Student: The target is a bacterial glycosyltransferase family 2 protein.

Target sequence: MKLSVIIPVYNEKSTISEVIEKVREVPIDKEIIVVDDGSTDGTGDILDKHADDPIITVHKSMVNFGKGAAVRIGFEYATGDAVIIQDADLELDPNEYPQLLEPIERGEADVVYGSRFKNLKQKVKLINLLANKFLVFLTNILYHAKLTDMETAYKVFRIDVVKSIKLNSMGFEFEPEVTARVLRAGFKIVEVPITYHPRTVEEGKKIGWKDGFRAISILFKYRFRG

Starting minibinder sequence: MSEFERLIRRLEEFLEQLREKAEEKESEELEEYTEDYEEGYREFLEALEEFGSRFSEEVWKFLIYFISSFAEHLKEELEDLESQ

Folding the sequences together gives this model.
């Protein structure tokens, strides 16, 4: 099984090289697809250093269109049997890829989410995760699911799942959209516990609340409009 | 007036205050922040109008929780802005 690793990146000059090297070192058959979403901090120059690596593809967008747009571009480049989204930071560990792939390899799942909250022993600021809790609760009610984490970057899809759903989101509304589409299509999501190393305390709070209305609207739209 | 309608009206009052504060401070960052909330809220109201008759009791209980929590969040944001 070949894994396509999609790395959407925007202004992560300080971390992108280490993320790429950590992904490269994982002992699985893989390709790496880096989608530079219009970085302005020198990230693009760092990515040029990987131009001759046969397993790395770099796409550079002219401007910042948003994470959803970057991920969708990555899906178009993917040639593997399964796809994972890897953020361009060190909050999540690529060494967890083998465990995330196992349910798909065994035919037990169509999609695997790495759940940050199945292992609650990790020190996580709960207020920064409040929006995820609201969205998970609503998703479980509307779609009859049993998820614990739907805003995780570590979403693994069989390639045929990606090709069968239509995604329209440009920004962070991608997260509720992709989950709604997968569940509506009748695909099975299995959760695997993962380790989470948050970078800052303030980021989650602001993102959660201002994006919350849009996320809720997306969940309703795909539940009732089809 | 239902509990949900009361919460919505309170939330709208806080959003109006946030808009006023953004104009007062003439901050491009606060203006963008406010616009994001207003746009998301508008989309949310449209979803309520279109789909609300199909919501289960559990969905309405969730919405009451969400709006109440968000209104409290906005109140805290406004208090922080006033203290600066």
């Amino acid at each position: 099984m070949k894994l396509s690793v999609i790395i959407p990146v925007y202004n992560e000059k300080s971390t992108i090289s280490e993320v790429i090297e950590k992904v490269r070192e994982v002992p699985i058959d893989k390709e790496i697809i880096v989608v530079d979403d219009g970085s302005t901090d020198g990230t693009g120059d760092i990515l040029d250093k990987h131009a001759d690596d046969p397993i790395i593809t770099v796409h550079k967008s002219m401007v910042n269109f948003g994470k959803g747009a970057a991920v969708r571009i990555g899906f178009e480049y993917a040639t593997g049997d399964a796809v994972i989204i890897q953020d361009a930071d060190l909050e999540l560990d690529p060494n967890e890829y083998p465990q995330l792939l196992e349910p798909i390899e065994r035919g037990e799942a169509d999609v695997v989410y790495g759940s940050r909250f199945k292992n609650l022993k990790q020190k996580v600021k709960l207020i920064n995760l409040l929006a995820n809790k609201f969205l998970v609760f609503l998703t479980n009610i509307l779609y009859h699911a049993k998820l614990t984490d739907m805003e995780t970057a570590y979403k693994v899809f069989r390639i045929d799942v990606v090709k069968s759903i239509k995604l329209n989101s440009m920004g962070f509304e991608f997260e509720p959209e992709v989950t709604a589409r997968v569940l509506r299509a009748g695909f099975k999501i299995v959760e695997v516990p993962i380790t989470y190393h948050p970078r800052t305390v303030e980021e989650g709070k602001k993102i959660g609340w201002k994006d919350g209305f849009r996320a809720i609207s997306i969940l309703f739209k795909y539940r009732f409009r089809g | 007036m239902s509990e949900f309608e009361r919460l919505i009206r309170r939330l709208e009052e806080f959003l109006e205050q946030l808009r006023e504060k953004a104009e007062e401070k003439e901050s491009e960052e606060l203006e963008e922040y406010t616009e994001d909330y207003e746009e998301g809220y508008r989309e949310f109201l449209e979803a309520l109008e279109e789909f609300g008759s199909r919501f289960s009791e559990e969905v309405w209980k969730f919405l009451i929780y969400f709006i109440s929590s968000f209104a409290e969040h906005l109140k805290e944001e406004l208090e922080d802005l006033e203290s600066q």

Tutor: Every structure and outcome here is a model's prediction about the interface, and none is a laboratory measurement.

Student: What does the binder mutation E77R, in helix 3, do in the first round?

Tutor: It ranks about level with the start, which remains our template, the best design so far. E77 only grazes the target's K205, and arginine finds no lasting partner, so reversing the charge seems to have little to disturb.

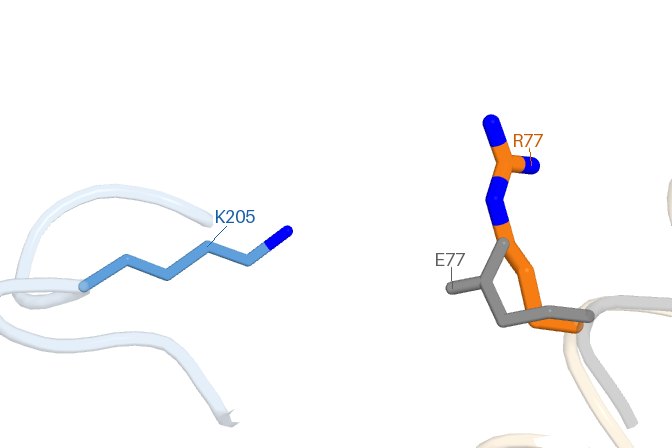
E77R near the target's K205, with the old side chain gray, the new one orange and target residues blue. Dashes in these pictures mark polar contacts in a single prediction; only those that persist from model to model count as bonds in the text.

Student: What about A47S in helix 2 with F66L in helix 3?

Tutor: That pair ranks far lower and is dropped. In the template, A47 rests against the target's S217, and F66 nestles among its F134, W209, G212, F213 and I216. The variant has no reliable pose. Leucine may underfill that greasy pocket, but serine could share the blame.

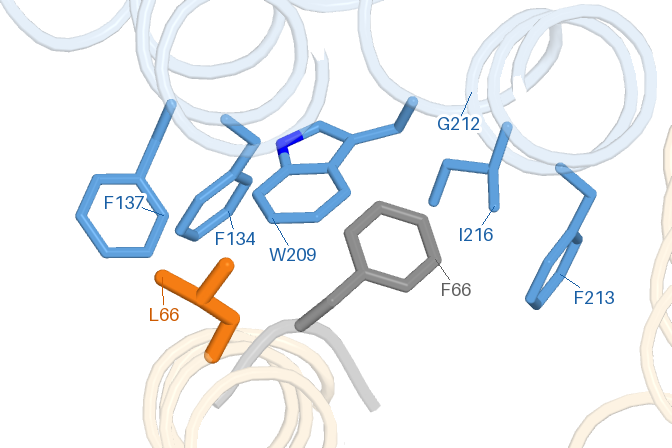
F66L, overlaid on the template's pose, among the target's F134, W209, F213 and I216.

Student: And E43I in helix 2 with F70V in helix 3?

Tutor: This ranks far higher and becomes the template. E43 had a salt bridge to the target's R214 and a backbone hydrogen bond with its S217, while isoleucine only brushes them. V70 keeps the target's W209 but loses F213, as does the binder's I67. These losses don't explain the gain, and neither mutation can be credited alone.

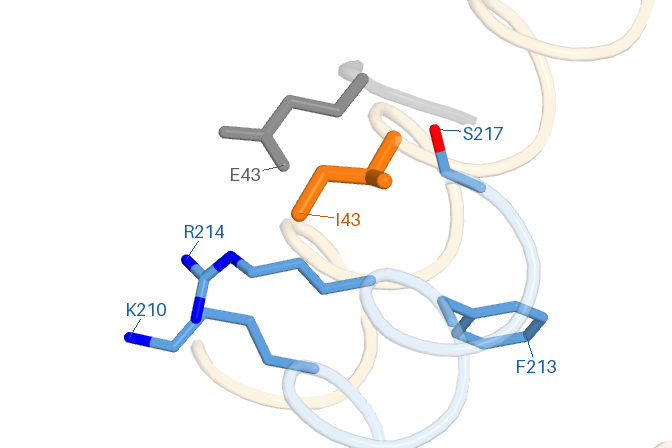
E43I beside the target's R214 and S217.

Student: How do A47V and F51R, both in helix 2, fare?

Tutor: They rank far lower, with no dependable pose, so the template stands. F51 lies against the target's F220, K221, F224 and R225. Arginine would replace a hydrophobic ring with a positive charge beside two positive residues, a plausible clash, though valine also adds bulk by the target's S217.

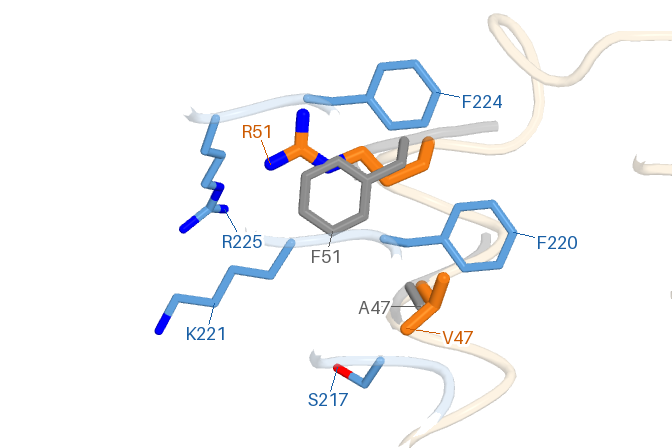
F51R and A47V near the target's S217, F220, K221, F224 and R225.

Student: What happens with F55Y, in the loop between helices 2 and 3?

Tutor: It ranks far lower and is discarded. F55 sits against the target's F220 and F224, and with tyrosine the model cannot place the binder with confidence. The only addition is a hydroxyl, which suggests this aromatic cluster lacks room or a partner for a polar group.

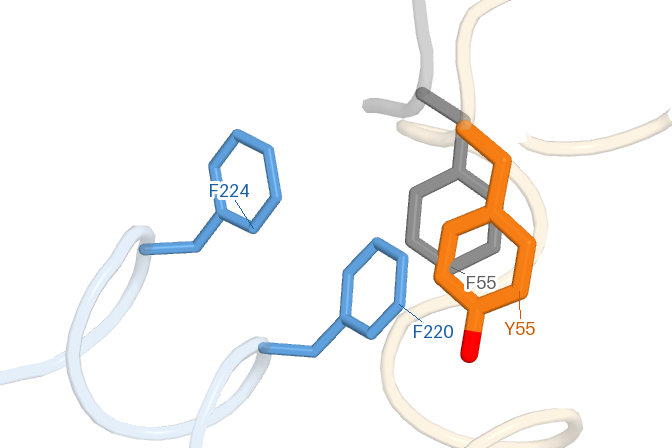
F55Y next to the target's F220 and F224.

Student: Suppose F44H and F51L in helix 2 come with E58L in helix 3?

Tutor: The result ranks far lower and is set aside. On the target, F44 meets F213, F51 covers the patch around F220 and F224, and E58 touches I141. No trustworthy pose emerges. Making one ring more polar and removing another may cost hydrophobic packing, but the effects can't be separated.

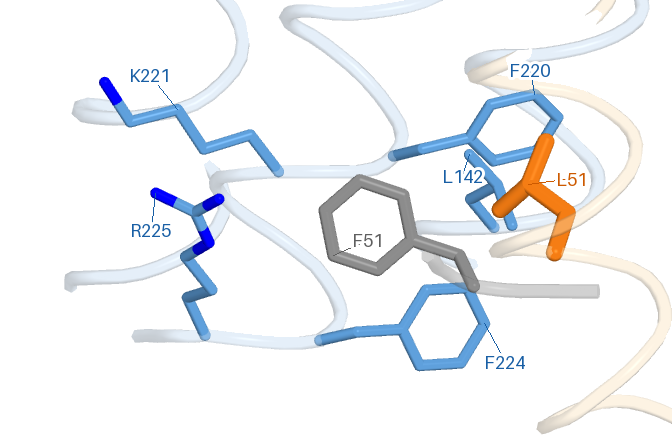
F51L, overlaid on the template's pose, by the target's F220, K221, F224 and R225.

Student: What about Y65G, in helix 3?

Tutor: It ranks higher, so it joins E43I and F70V in the template. Tyrosine leaned on the target's F134, which glycine hardly reaches. Elsewhere, the binder's L11 and V70 pick up the target's F213, and F66 picks up G212. Glycine usually destabilizes helices, but losing the bulky ring may let the neighbors settle closer.

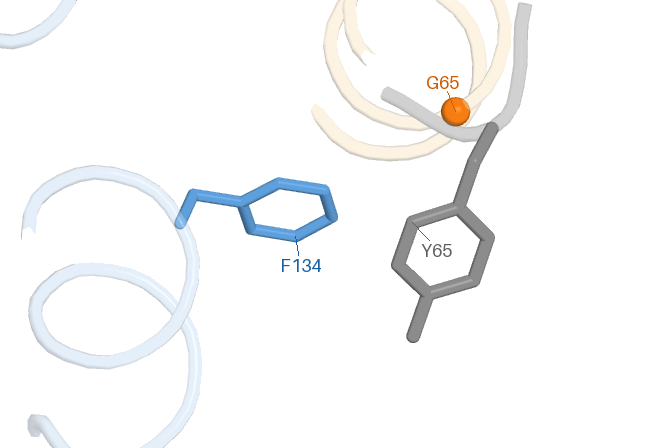
Y65G beside the target's F134.

Student: And A47V again, now with F51Y?

Tutor: Far lower is where this one ranks, and we keep the template. V47 adds the target's F220 to its S217 contact, while Y51 holds F220, K221 and F224 but loses R225. The binder's D36 and Y37 gain hydrogen bonds to the target's W209, but D36 and Y33 let go of K210, and L11 of F213. The binder seems to shift, and either mutation could be responsible.

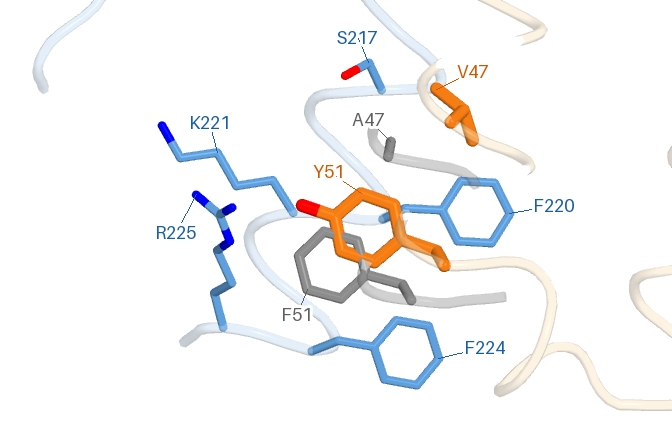
F51Y and A47V against the target's S217, F220, K221, F224 and R225.

Student: How about Y33A and F44D in helix 2, plus L63V in helix 3?

Tutor: Together they rank far lower and go no further. The template's Y33 lies along the target's K210, F44 against F213 and I216, and L63 against F220. The variant's placement is uncertain. Burying aspartate's charge against hydrophobic residues is probably costly, though the other mutations also remove packing surface.

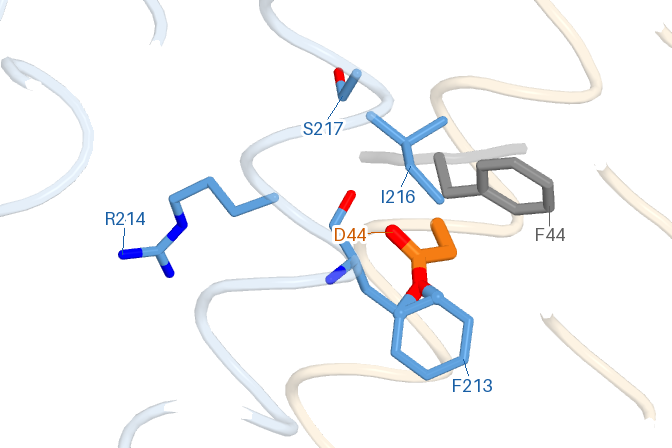
F44D near the target's F213 and I216.

Student: What comes of G40S in helix 2, with F62V and E77D in helix 3?

Tutor: The design ranks higher, and all three carry forward. Where glycine barely reached the target, S40 fits against K210, F213 and R214, hydrogen bonding to the K210 backbone and to R214. D77 gains a salt bridge with the target's K206.

Student: And the smaller side chain at 62?

Tutor: V62 keeps the target's F137 but gives up F134, L138 and I216. The binder's V59, L63 and I67 take up L138, I216 and F213 respectively, while I43 leaves R214. New polar bonds and repacking may both help, but no single mutation is isolated.

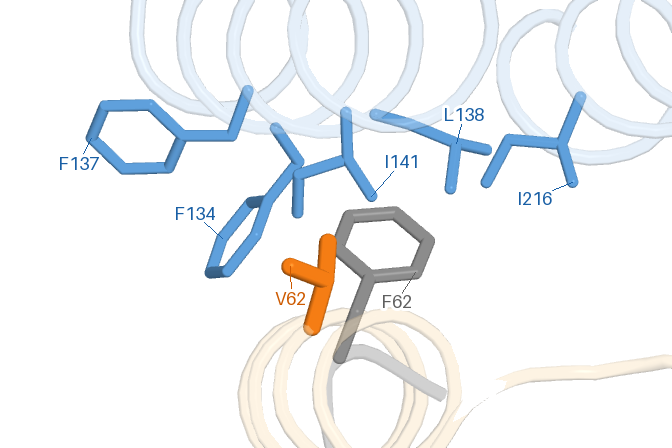
F62V among the target's F134, F137, L138 and I216.

Student: Does E50Q, in helix 2, change anything?

Tutor: It ranks much the same, so E50 stays. Glutamate forms a salt bridge with the target's R225, which neutral glutamine only skims. That bridge apparently contributes little.

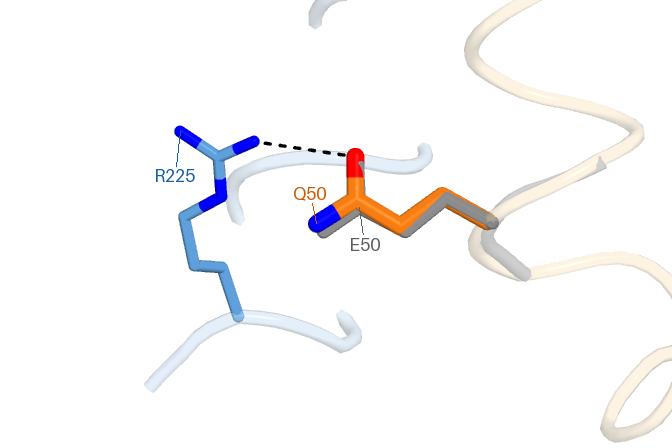
E50Q next to the target's R225.

Student: What about Y33R, D36L and Y41L, all in helix 2?

Tutor: That combination ranks far lower and isn't kept. The template's Y33 lies on the target's K210, and Y41 on F213. D36, though near the target's like-charged D211, forms salt bridges with K210 and R214. The variant has no convincing pose. Removing an acid and adding arginine beside this positive patch may be the trouble.

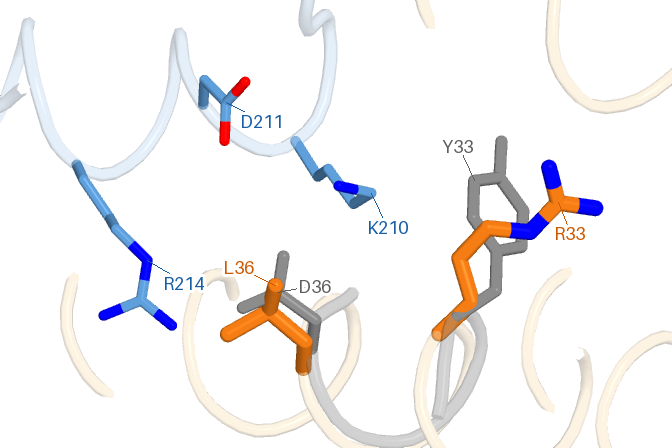
D36L and Y33R, overlaid on the template's pose, near the target's K210, D211 and R214.

Student: And F44I with F66L?

Tutor: These rank far lower too, leaving the template unchanged. Both phenylalanines press on the target's F213 and I216, with F66 also reaching F134, W209 and G212, and without them the model settles on no firm pose. The replacements are still hydrophobic, so size or ring shape probably matters at one or both positions.

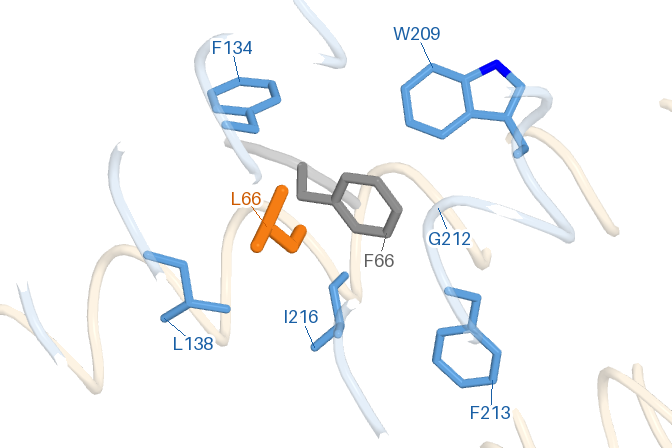
F66L among the target's F134, W209, G212, F213 and I216.

Student: How does E39D, in helix 2, do with Y41L?

Tutor: The ranking hardly moves, and neither is adopted. Both acids at 39 only graze the target's R214, and leucine meets its F213 as tyrosine did. So Y41L alone is unlikely to explain the drop seen with Y33R and D36L.

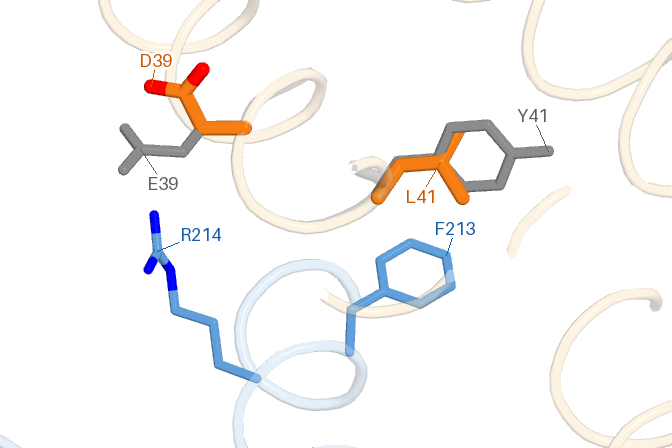
Y41L and E39D near the target's F213 and R214.

Student: And E39D by itself?

Tutor: It ranks about even, and the template holds. The shorter acid keeps the same glancing contact with the target's R214. Since adding Y41L gives a similar result, position 41 seems not to need its ring.

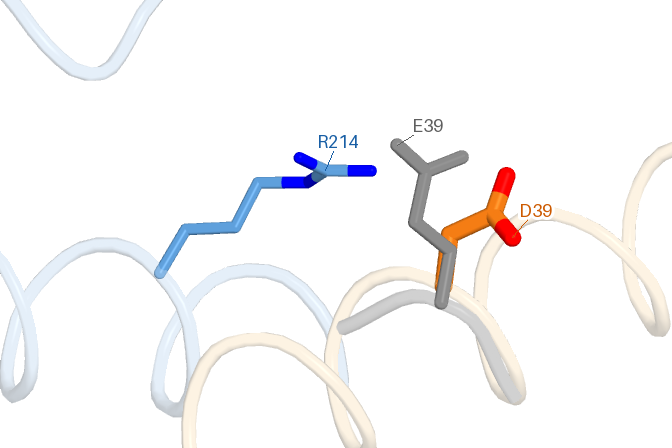
E39D beside the target's R214.

Student: What about F44W, L63V and D77E?

Tutor: This ranks lower and is passed over. Tryptophan keeps the target's F213 and I216, but V63 loses I216 and scarcely reaches F220, and the longer E77 loses the salt bridge to K206. The binder's V62 gains L138 while I67 loses F213. Thinner packing and the missing bridge could both contribute, and tryptophan's own effect is unclear.

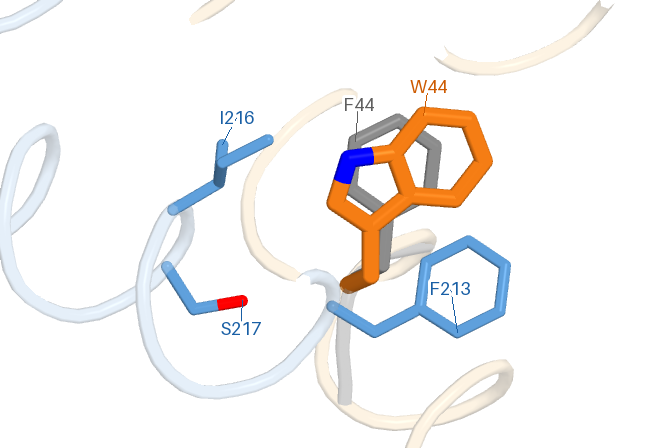
F44W against the target's F213, I216 and S217.

Student: Which design comes out best overall?

Tutor: The round ten template, carrying G40S, E43I, F62V, Y65G, F70V and E77D. It ranks far higher than the start, and its interface is predicted with confidence.

Final sequence: MSEFERLIRRLEEFLEQLREKAEEKESEELEEYTEDYEESYRIFLEALEEFGSRFSEEVWKVLIGFISSVAEHLKEDLEDLESQ

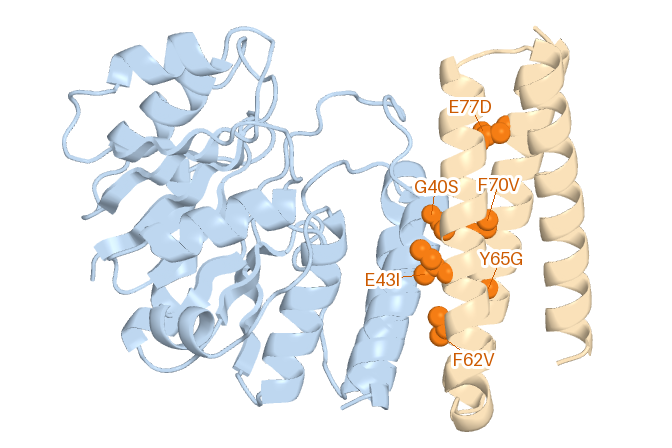
The final complex, with the target pale blue, the binder pale orange and side chains that differ from the start as orange spheres.

Student: So what does this target want from a binder?

Tutor: The predictions favor hydrophobic cover for the target's W209, F213, I216, F220 and F224, and for nearby F134, F137 and L138. On the binder, that means phenylalanine at 44, 51, 55 and 66, with leucine at 63 and alanine at 47. Every variant that changes one of these ranks lower, although only 55 is tested alone. Smaller side chains are favored elsewhere: glycine at 65 and, alongside other mutations, valine at 62 and 70.

Around that core, the best design places D36 and S40 against the target's K210 and R214, Y33 along K210, and D77 by K206. It has isoleucine in place of an acid at 43, while 39, 41 and 50 tolerate the mutations tried. The predictions argue against adding polar groups to the aromatic core, shrinking its central rings, or bringing positive charge up to the target's lysines and arginines around binder positions 33 and 51.